# Antibody swaps against a DUF971 domain

The target is a DUF971 domain-containing protein from a Chloroflexota bacterium.

Target sequence (its residues carry no prefix): MMEITWEDGTRSTYSGEQLRWACPCAECRGEAGMAGRLSRVKSLSDAELKIRDVTLVGQYALQIAFESGHATGIYTFSLLRHLMT

Starting Fv (heavy chain H: and light chain L:, each numbered sequentially): VH: DVQLQESGPSLVKPSQTLSLTCSVTGDSVSRRAWSWIRKFPGNRLEYMGYVNAGDYTDYNPSLKSRISITRDTSKNQYYLDLNSVTTEDTATYYCANGLSEYWGQGTLVTVSA VL: DIVLTQSPATLSVTPGNSVSLSCRASQSILFSLHWYQQKSHESPRLLIKYASNRASGIPSRFRGRGRGTRFRLSINSVETEDFGMYFCQQIFLDPYTFGGGTKLEIK

In silico complex, binder last:
Amino acid sequence: MMEITWEDGTRSTYSGEQLRWACPCAECRGEAGMAGRLSRVKSLSDAELKIRDVTLVGQYALQIAFESGHATGIYTFSLLRHLMT
Amino acid sequence: DVQLQESGPSLVKPSQTLSLTCSVTGDSVSRRAWSWIRKFPGNRLEYMGYVNAGDYTDYNPSLKSRISITRDTSKNQYYLDLNSVTTEDTATYYCANGLSEYWGQGTLVTVSA
Amino acid sequence: DIVLTQSPATLSVTPGNSVSLSCRASQSILFSLHWYQQKSHESPRLLIKYASNRASGIPSRFRGRGRGTRFRLSINSVETEDFGMYFCQQIFLDPYTFGGGTKLEIK
Repeated sequence: MMEITWEDGTRSTYSGEQLRWACPCAECRGEAGMAGRLSRVKSLSDAELKIRDVTLVGQYALQIAFESGHATGIYTFSLLRHLMT
Repeated sequence: DVQLQESGPSLVKPSQTLSLTCSVTGDSVSRRAWSWIRKFPGNRLEYMGYVNAGDYTDYNPSLKSRISITRDTSKNQYYLDLNSVTTEDTATYYCANGLSEYWGQGTLVTVSA
Repeated sequence: DIVLTQSPATLSVTPGNSVSLSCRASQSILFSLHWYQQKSHESPRLLIKYASNRASGIPSRFRGRGRGTRFRLSINSVETEDFGMYFCQQIFLDPYTFGGGTKLEIK
């Protein structure tokens, strides 16, 4: 689970599963007309869904690394606001 | 499947408030971000703003404090209020999810004396 | 706001030929660009997500590419149903601005 406390004091929580399936990177979403990996699989392993690390990117985004080694997703704070459930 | 449908008046007088409703089926308004987008005569699209699952809103600065986006989760609807309209607000108004993947049919609103 | 500049404004083509449409962003938006088609009296139709991922049901003749500030939409062997407006949209930073559009018309 990842939790964000926003500057207005509200909190958002995100599961590794939610973040992995929403990964905006080229491998997950597709590139050059090729279907992305996430559109080609039915399920992901526990390691692919488990958050290992979270790193700030500038002042606008988070880079999220998963236990599987997948770390190419850059989640803007705007995207994270939109992903809140 | 998710469907969005706009409803509201097609004619609004200058200085009045334009009020539109988006009715959502196939998904819950409470669980996602939902947006309003408008298309002006001449094919220019403008992202107006959104409301998310936590009631956080973000509005296009071009609309300043004239815009309000709210929701009623019991009716599975969300709303646009645009205050103090002028003829320059004449446009087709669309509701859409926050990342603009699903769109309503659009409703033309004319602002005229 | 992030400005998206689409070119050309109008593109005339004979069906069967291929075309490429350009969208340039005023700053890097990584891969966060969507492409839409809009025909007269219809809502925009999502074609491409995140620069290159075709939306469900979109024919393979539509291909997106690019990253950062320069993006292109290619349509191989244009069909008569492809004529209309094409818009790009960035979904990197609020507000999620659109380009001015490219009109694809029959030559």

All structures and binding effects here are computed, not measured.

## Candidate 1

Q: L:Ser32 in CDR-L1 has no steady contact. In CDR-L2, L:Tyr50 packs against Pro24 and Arg29, while L:Ser52 touches Glu31 and hydrogen-bonds to Gly30's backbone. Does L:S32Y + L:Y50W + L:S52T send predicted binding up, down or flat?

A: Up, making this the incumbent, or best design so far. L:Tyr32 hydrogen-bonds to the backbone of Ile74 and Thr76 and packs against Thr76 and Leu79. L:Trp50 adds Leu79 and a backbone hydrogen bond to Arg29, while L:Thr52 keeps serine's contacts. The larger rings plausibly fill unused space, though no swap is tested alone.

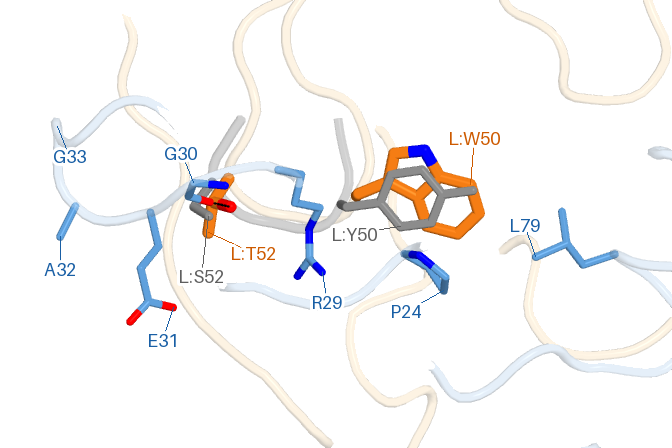
L:Y50W + L:S52T near Pro24, Arg29, Gly30, Glu31 and Leu79, with old side chains gray, new ones orange and target residues blue. Dashes in these pictures mark polar contacts in a single prediction; the text follows the consensus of the predictions, so the two can differ.

## Candidate 2

Q: H:Gly98 in CDR-H3 grazes His82, and L:Asp94 in CDR-L3 hydrogen-bonds to Ser78. Is H:G98S + L:D94Q predicted to bind worse than the incumbent?

A: Yes, far worse. No reliable pose emerges, so contacts cannot explain it. Crowding near His82 or losing the aspartate's bond could be responsible.

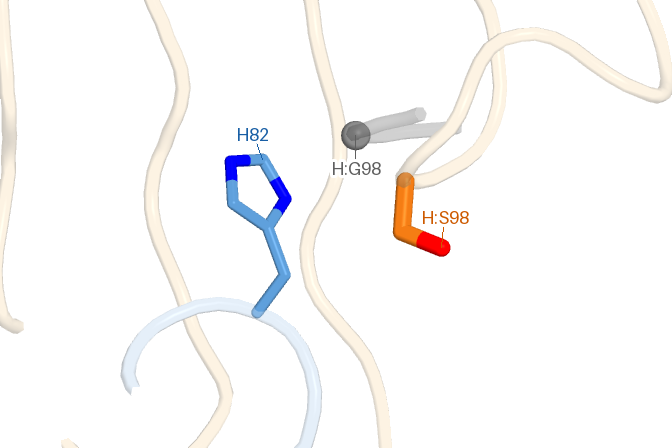
H:G98S beside His82, overlaid on the incumbent's pose.

## Candidate 3

Q: L:Phe31 in CDR-L1 rests against Ala26 and Arg29. Should I expect L:F31N to leave binding intact, or change it?

A: Expect a change for the better, and a new incumbent. L:Asn31 hydrogen-bonds to Pro24's backbone, suggesting that this spot suits a small polar partner better than a ring. The gain comes despite L:Lys49 now lying near the similarly charged Arg29.

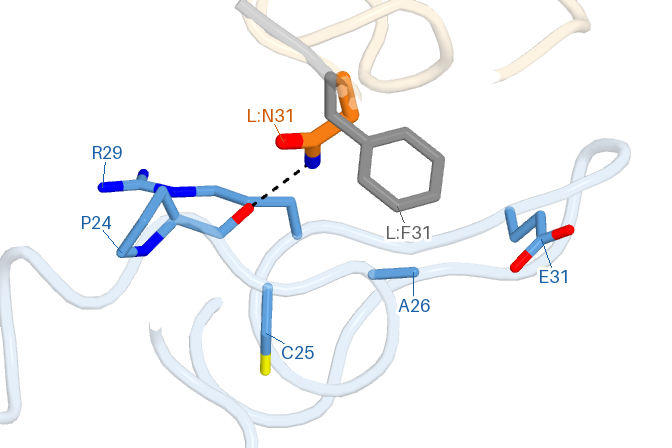
L:F31N beside Pro24, Ala26 and Arg29.

## Candidate 4

Q: H:Gly54 in CDR-H2 only brushes Met84. L:Asn53 in CDR-L2 packs against Arg29 and hydrogen-bonds to its backbone. What happens to predicted binding with H:G54K + L:N53A?

A: It improves, and both swaps join the incumbent. H:Lys54 lies along Met84 and Thr85, hydrogen-bonding to the latter's backbone. L:Ala53 keeps the packing but loses the bond. Lysine's reach may outweigh that loss, though the effects are not separated.

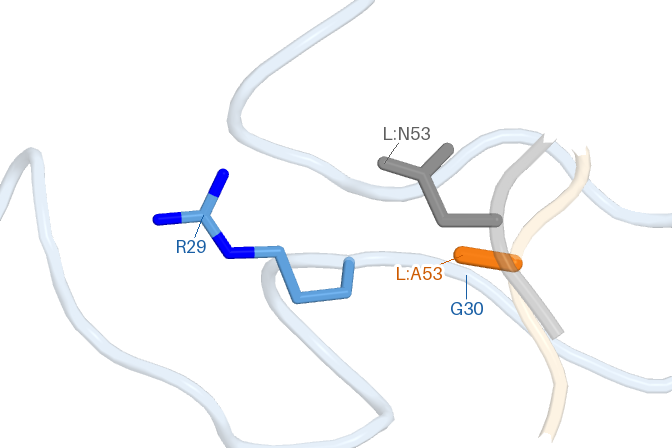
L:N53A beside Arg29 and Gly30.

## Candidate 5

Q: H:Leu99 in CDR-H3 packs against His82. What do the predictions say happens when the binder carries H:L99Y?

A: Binding probably deteriorates. H:Tyr99 keeps His82 and adds Leu79, so the contacts do not explain the decline. The ring may fit this helix less comfortably than leucine.

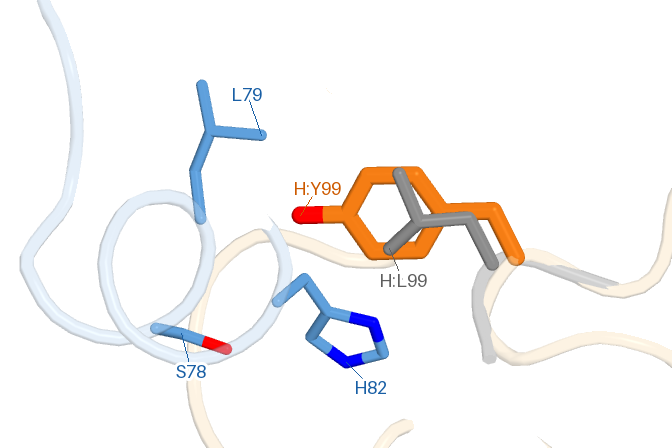
H:L99Y beside Ser78, Leu79 and His82.

## Candidate 6

Q: L:Tyr32 packs against Pro24, Thr76 and Leu79 and bonds to the backbone of Ile74 and Thr76. L:Phe92 in CDR-L3 covers Tyr60 and Thr76. Up, down or flat: how does L:Y32I + L:F92L affect predicted binding?

A: Sharply down. L:Ile32 merely grazes Thr76, and L:Leu92 loses Tyr60. These aliphatic side chains apparently lack the rings' reach, and isoleucine has no hydroxyl for hydrogen bonding.

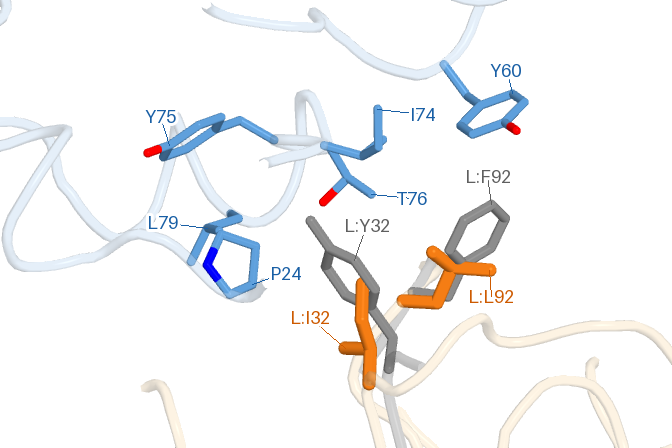
L:Y32I + L:F92L among Pro24, Tyr60, Ile74, Thr76 and Leu79.

## Candidate 7

Q: L:Ala53 touches Arg29, and L:Phe92 lies against Tyr60 and Thr76. Is L:A53E + L:F92Y expected to bind worse?

A: Yes, worse. L:Glu53 forms a salt bridge with Arg29 and L:Tyr92 adds a hydrogen bond to Tyr60, although H:Lys54 loses its packing on Thr85. The new bonds may not repay the cost of stripping water from polar groups.

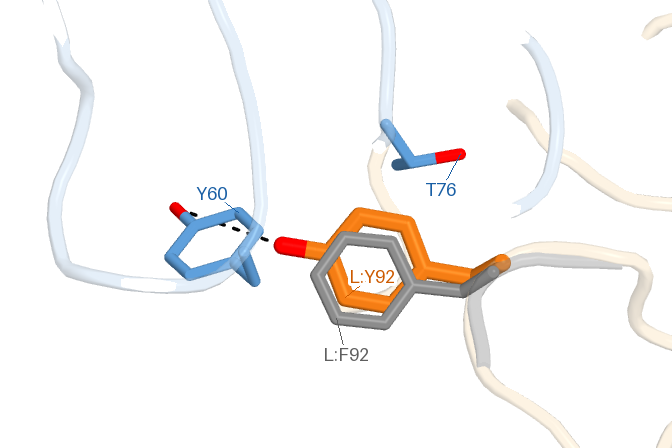
L:F92Y beside Tyr60 and Thr76.

## Candidate 8

Q: L:Tyr96 in CDR-L3 hydrogen-bonds to Ser78 and His82 and packs against the latter. Should I expect L:Y96K to preserve binding, or change it?

A: Expect it to stay about intact, so the incumbent stands. L:Lys96 makes the same contacts, suggesting that length and a hydrogen-bonding tip matter more here than a ring.

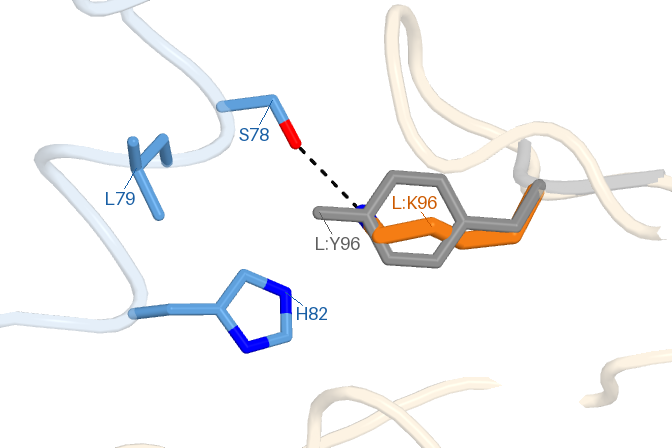
L:Y96K beside Ser78 and His82.

## Candidate 9

Q: H:Tyr56 in CDR-H2 packs against Arg81, L:Thr52 contacts Gly30 and Glu31, and L:Tyr96 bonds to Ser78 and His82. What happens to modelled binding with H:Y56F + L:T52W + L:Y96W?

A: It weakens. H:Phe56 keeps Arg81. L:Trp52 packs against Ala26, Gly30 and Glu31 but loses the backbone bond to Gly30, and L:Trp96 loses the bond to His82. H:Leu99 also leaves His82. Bulk may disturb the fit, despite new bonds from H:Tyr47 to His82 and L:Arg67 to Glu31.

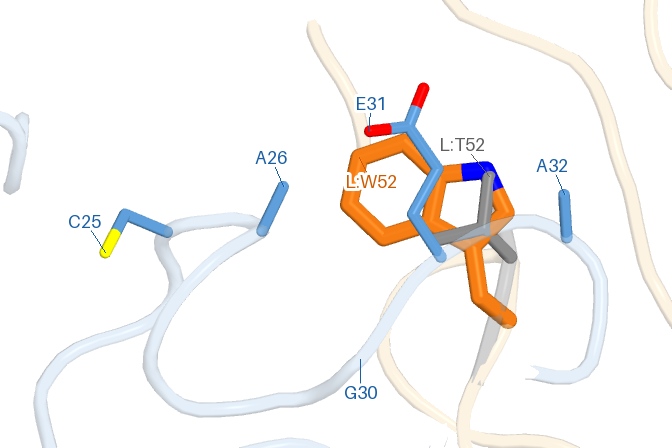
L:T52W beside Ala26, Gly30 and Glu31.

## Candidate 10

Q: L:Ala53 sits against Arg29, and L:Phe92 against Tyr60 and Thr76. What is predicted when the binder carries L:A53V + L:F92S?

A: Binding probably deteriorates. L:Val53 still touches Arg29, but L:Ser92 offers only a backbone hydrogen bond to Thr76. Losing the ring's packing is the likelier cause.

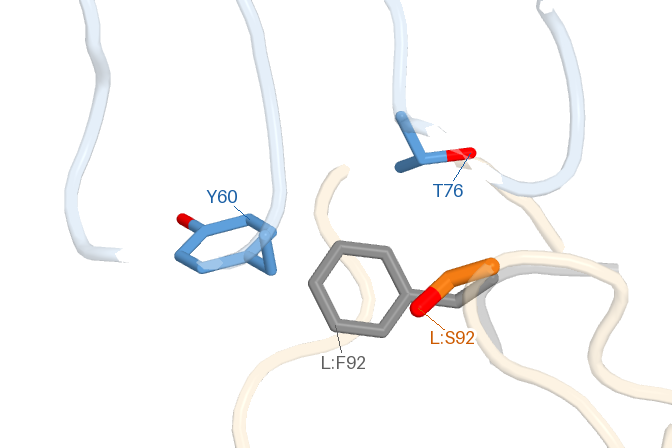
L:F92S beside Tyr60 and Thr76.

## Candidate 11

Q: H:Tyr50 in CDR-H2 packs against His82. In CDR-L3, L:Leu93 brushes Tyr60 and L:Asp94 bonds to Ser78. Does H:Y50K + L:L93I + L:D94R move predicted binding up, down or leave it flat?

A: Far down, with no dependable pose to inspect. Adding positive charges near the helix bearing Arg81 could be unfavorable, but that is conjecture.

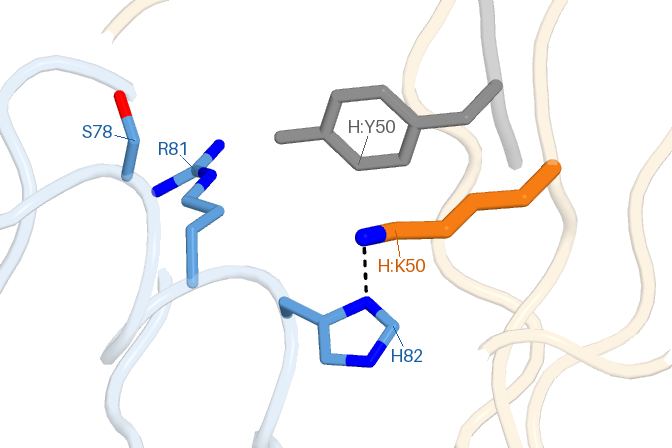
H:Y50K near Ser78, Arg81 and His82.

## Candidate 12

Q: H:Tyr50 leans on His82, and H:Tyr56 on Arg81. Is H:Y50V + H:Y56D predicted to bind worse?

A: Yes, worse. H:Val50 still touches His82. H:Asp56 forms a salt bridge with Arg81 but also approaches the negative Asp8. Repulsion and reduced packing may outweigh the bridge.

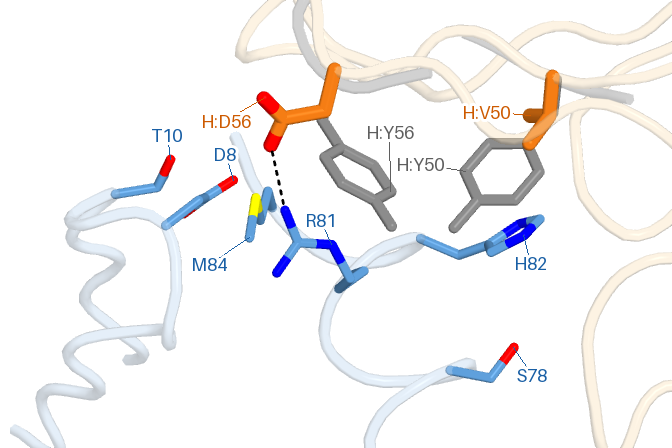
H:Y50V + H:Y56D near Asp8, Arg81 and His82.

## Candidate 13

Q: H:Tyr50 and L:Tyr96 both pack against His82, and L:Tyr96 bonds to it and Ser78. Should I expect H:Y50N + L:Y96T to leave binding intact, or change it?

A: Expect a large change for the worse. Neither replacement holds a steady contact. Both are probably too short, leaving His82 poorly enclosed.

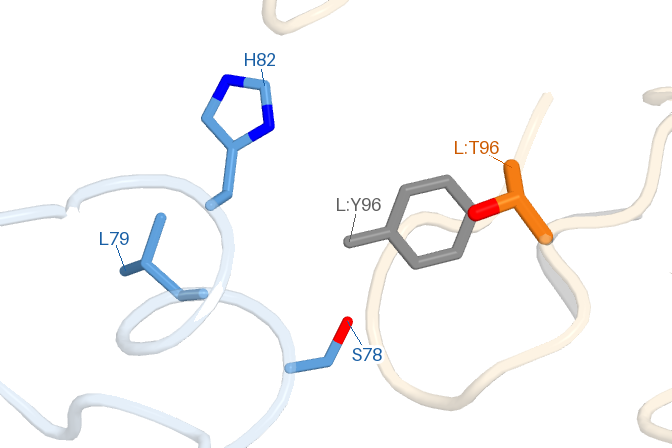
L:Y96T near Ser78 and His82.

## Candidate 14

Q: H:Ala33 in CDR-H1 packs against His82. What happens to predicted binding if we go with H:A33G?

A: It is roughly unchanged, and the incumbent stays. H:Gly33 only skims His82, so the methyl group seems to contribute little.

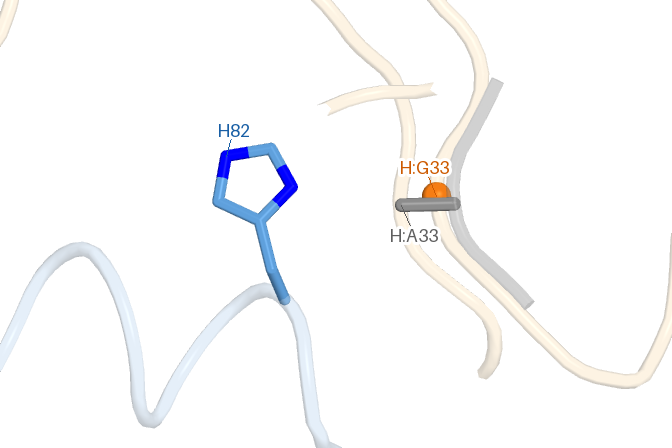
H:A33G beside His82.

## Candidate 15

Q: H:Tyr56 packs against Arg81, L:Leu30 in CDR-L1 against Ile74, and L:Asp94 bonds to Ser78. What is predicted when the binder carries H:Y56H + L:L30S + L:D94N?

A: Binding probably deteriorates greatly. H:His56 hydrogen-bonds to Asp8 and Arg81, and H:Asp58 gains a salt bridge with Arg81. However, L:Ser30 loses Ile74 and L:Asn94 scarcely reaches Ser78. Those light-chain losses plausibly dominate.

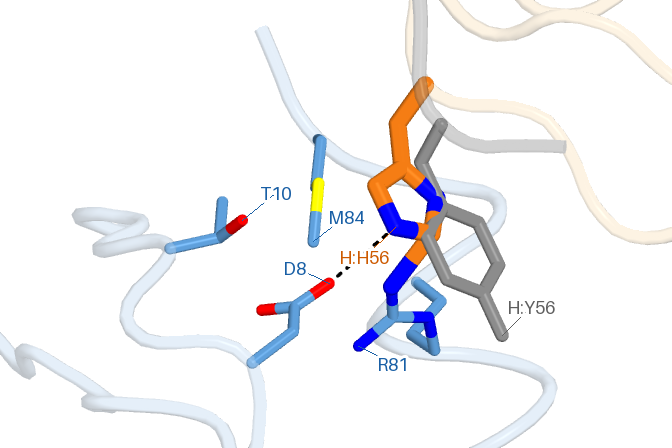
H:Y56H near Asp8 and Arg81.

## What the target wants

Candidate 4 is the overall best, predicted to bind far better than the start. It carries H:G54K + L:F31N + L:S32Y + L:Y50W + L:S52T + L:N53A.

Final sequence: VH: DVQLQESGPSLVKPSQTLSLTCSVTGDSVSRRAWSWIRKFPGNRLEYMGYVNAKDYTDYNPSLKSRISITRDTSKNQYYLDLNSVTTEDTATYYCANGLSEYWGQGTLVTVSA VL: DIVLTQSPATLSVTPGNSVSLSCRASQSILNYLHWYQQKSHESPRLLIKWATARASGIPSRFRGRGRGTRFRLSINSVETEDFGMYFCQQIFLDPYTFGGGTKLEIK

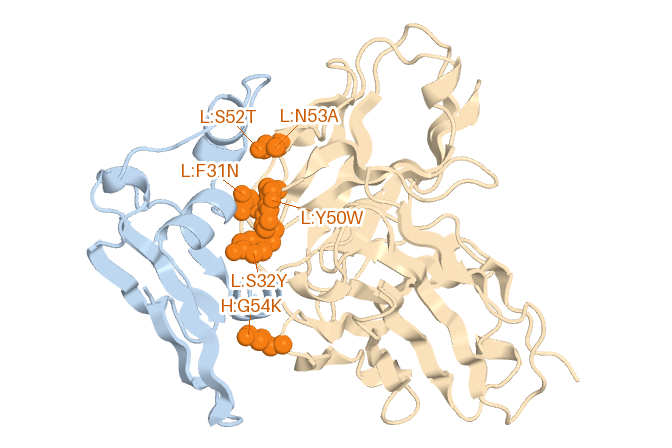
The final complex, with the target pale blue, the binder pale orange and changed side chains as orange spheres.

The predictions favor aromatic cover around Pro24, Tyr60, Thr76 and Leu79, supplied by L:Tyr32, L:Trp50 and L:Phe92, with L:Leu30 against Ile74. They also favor hydrogen bonds to the target's backbone from L:Asn31, L:Tyr32, L:Thr52 and H:Lys54, and a small L:Ala53 beside Arg29.

Along the Ser78 to His82 helix, they favor keeping H:Tyr50, H:Tyr56 and H:Leu99, with a long hydrogen-bonding side chain, tyrosine or lysine, at L:96. Every candidate replacing L:Asp94 is predicted to fare far worse, though always alongside other swaps.

The predictions discourage shortening the side chains at L:32, L:92 or H:50, and adding bulk at H:99. Nor do they reward acidic swaps beside Arg29 or Arg81: both candidates that try one gain a salt bridge yet fall behind the incumbent.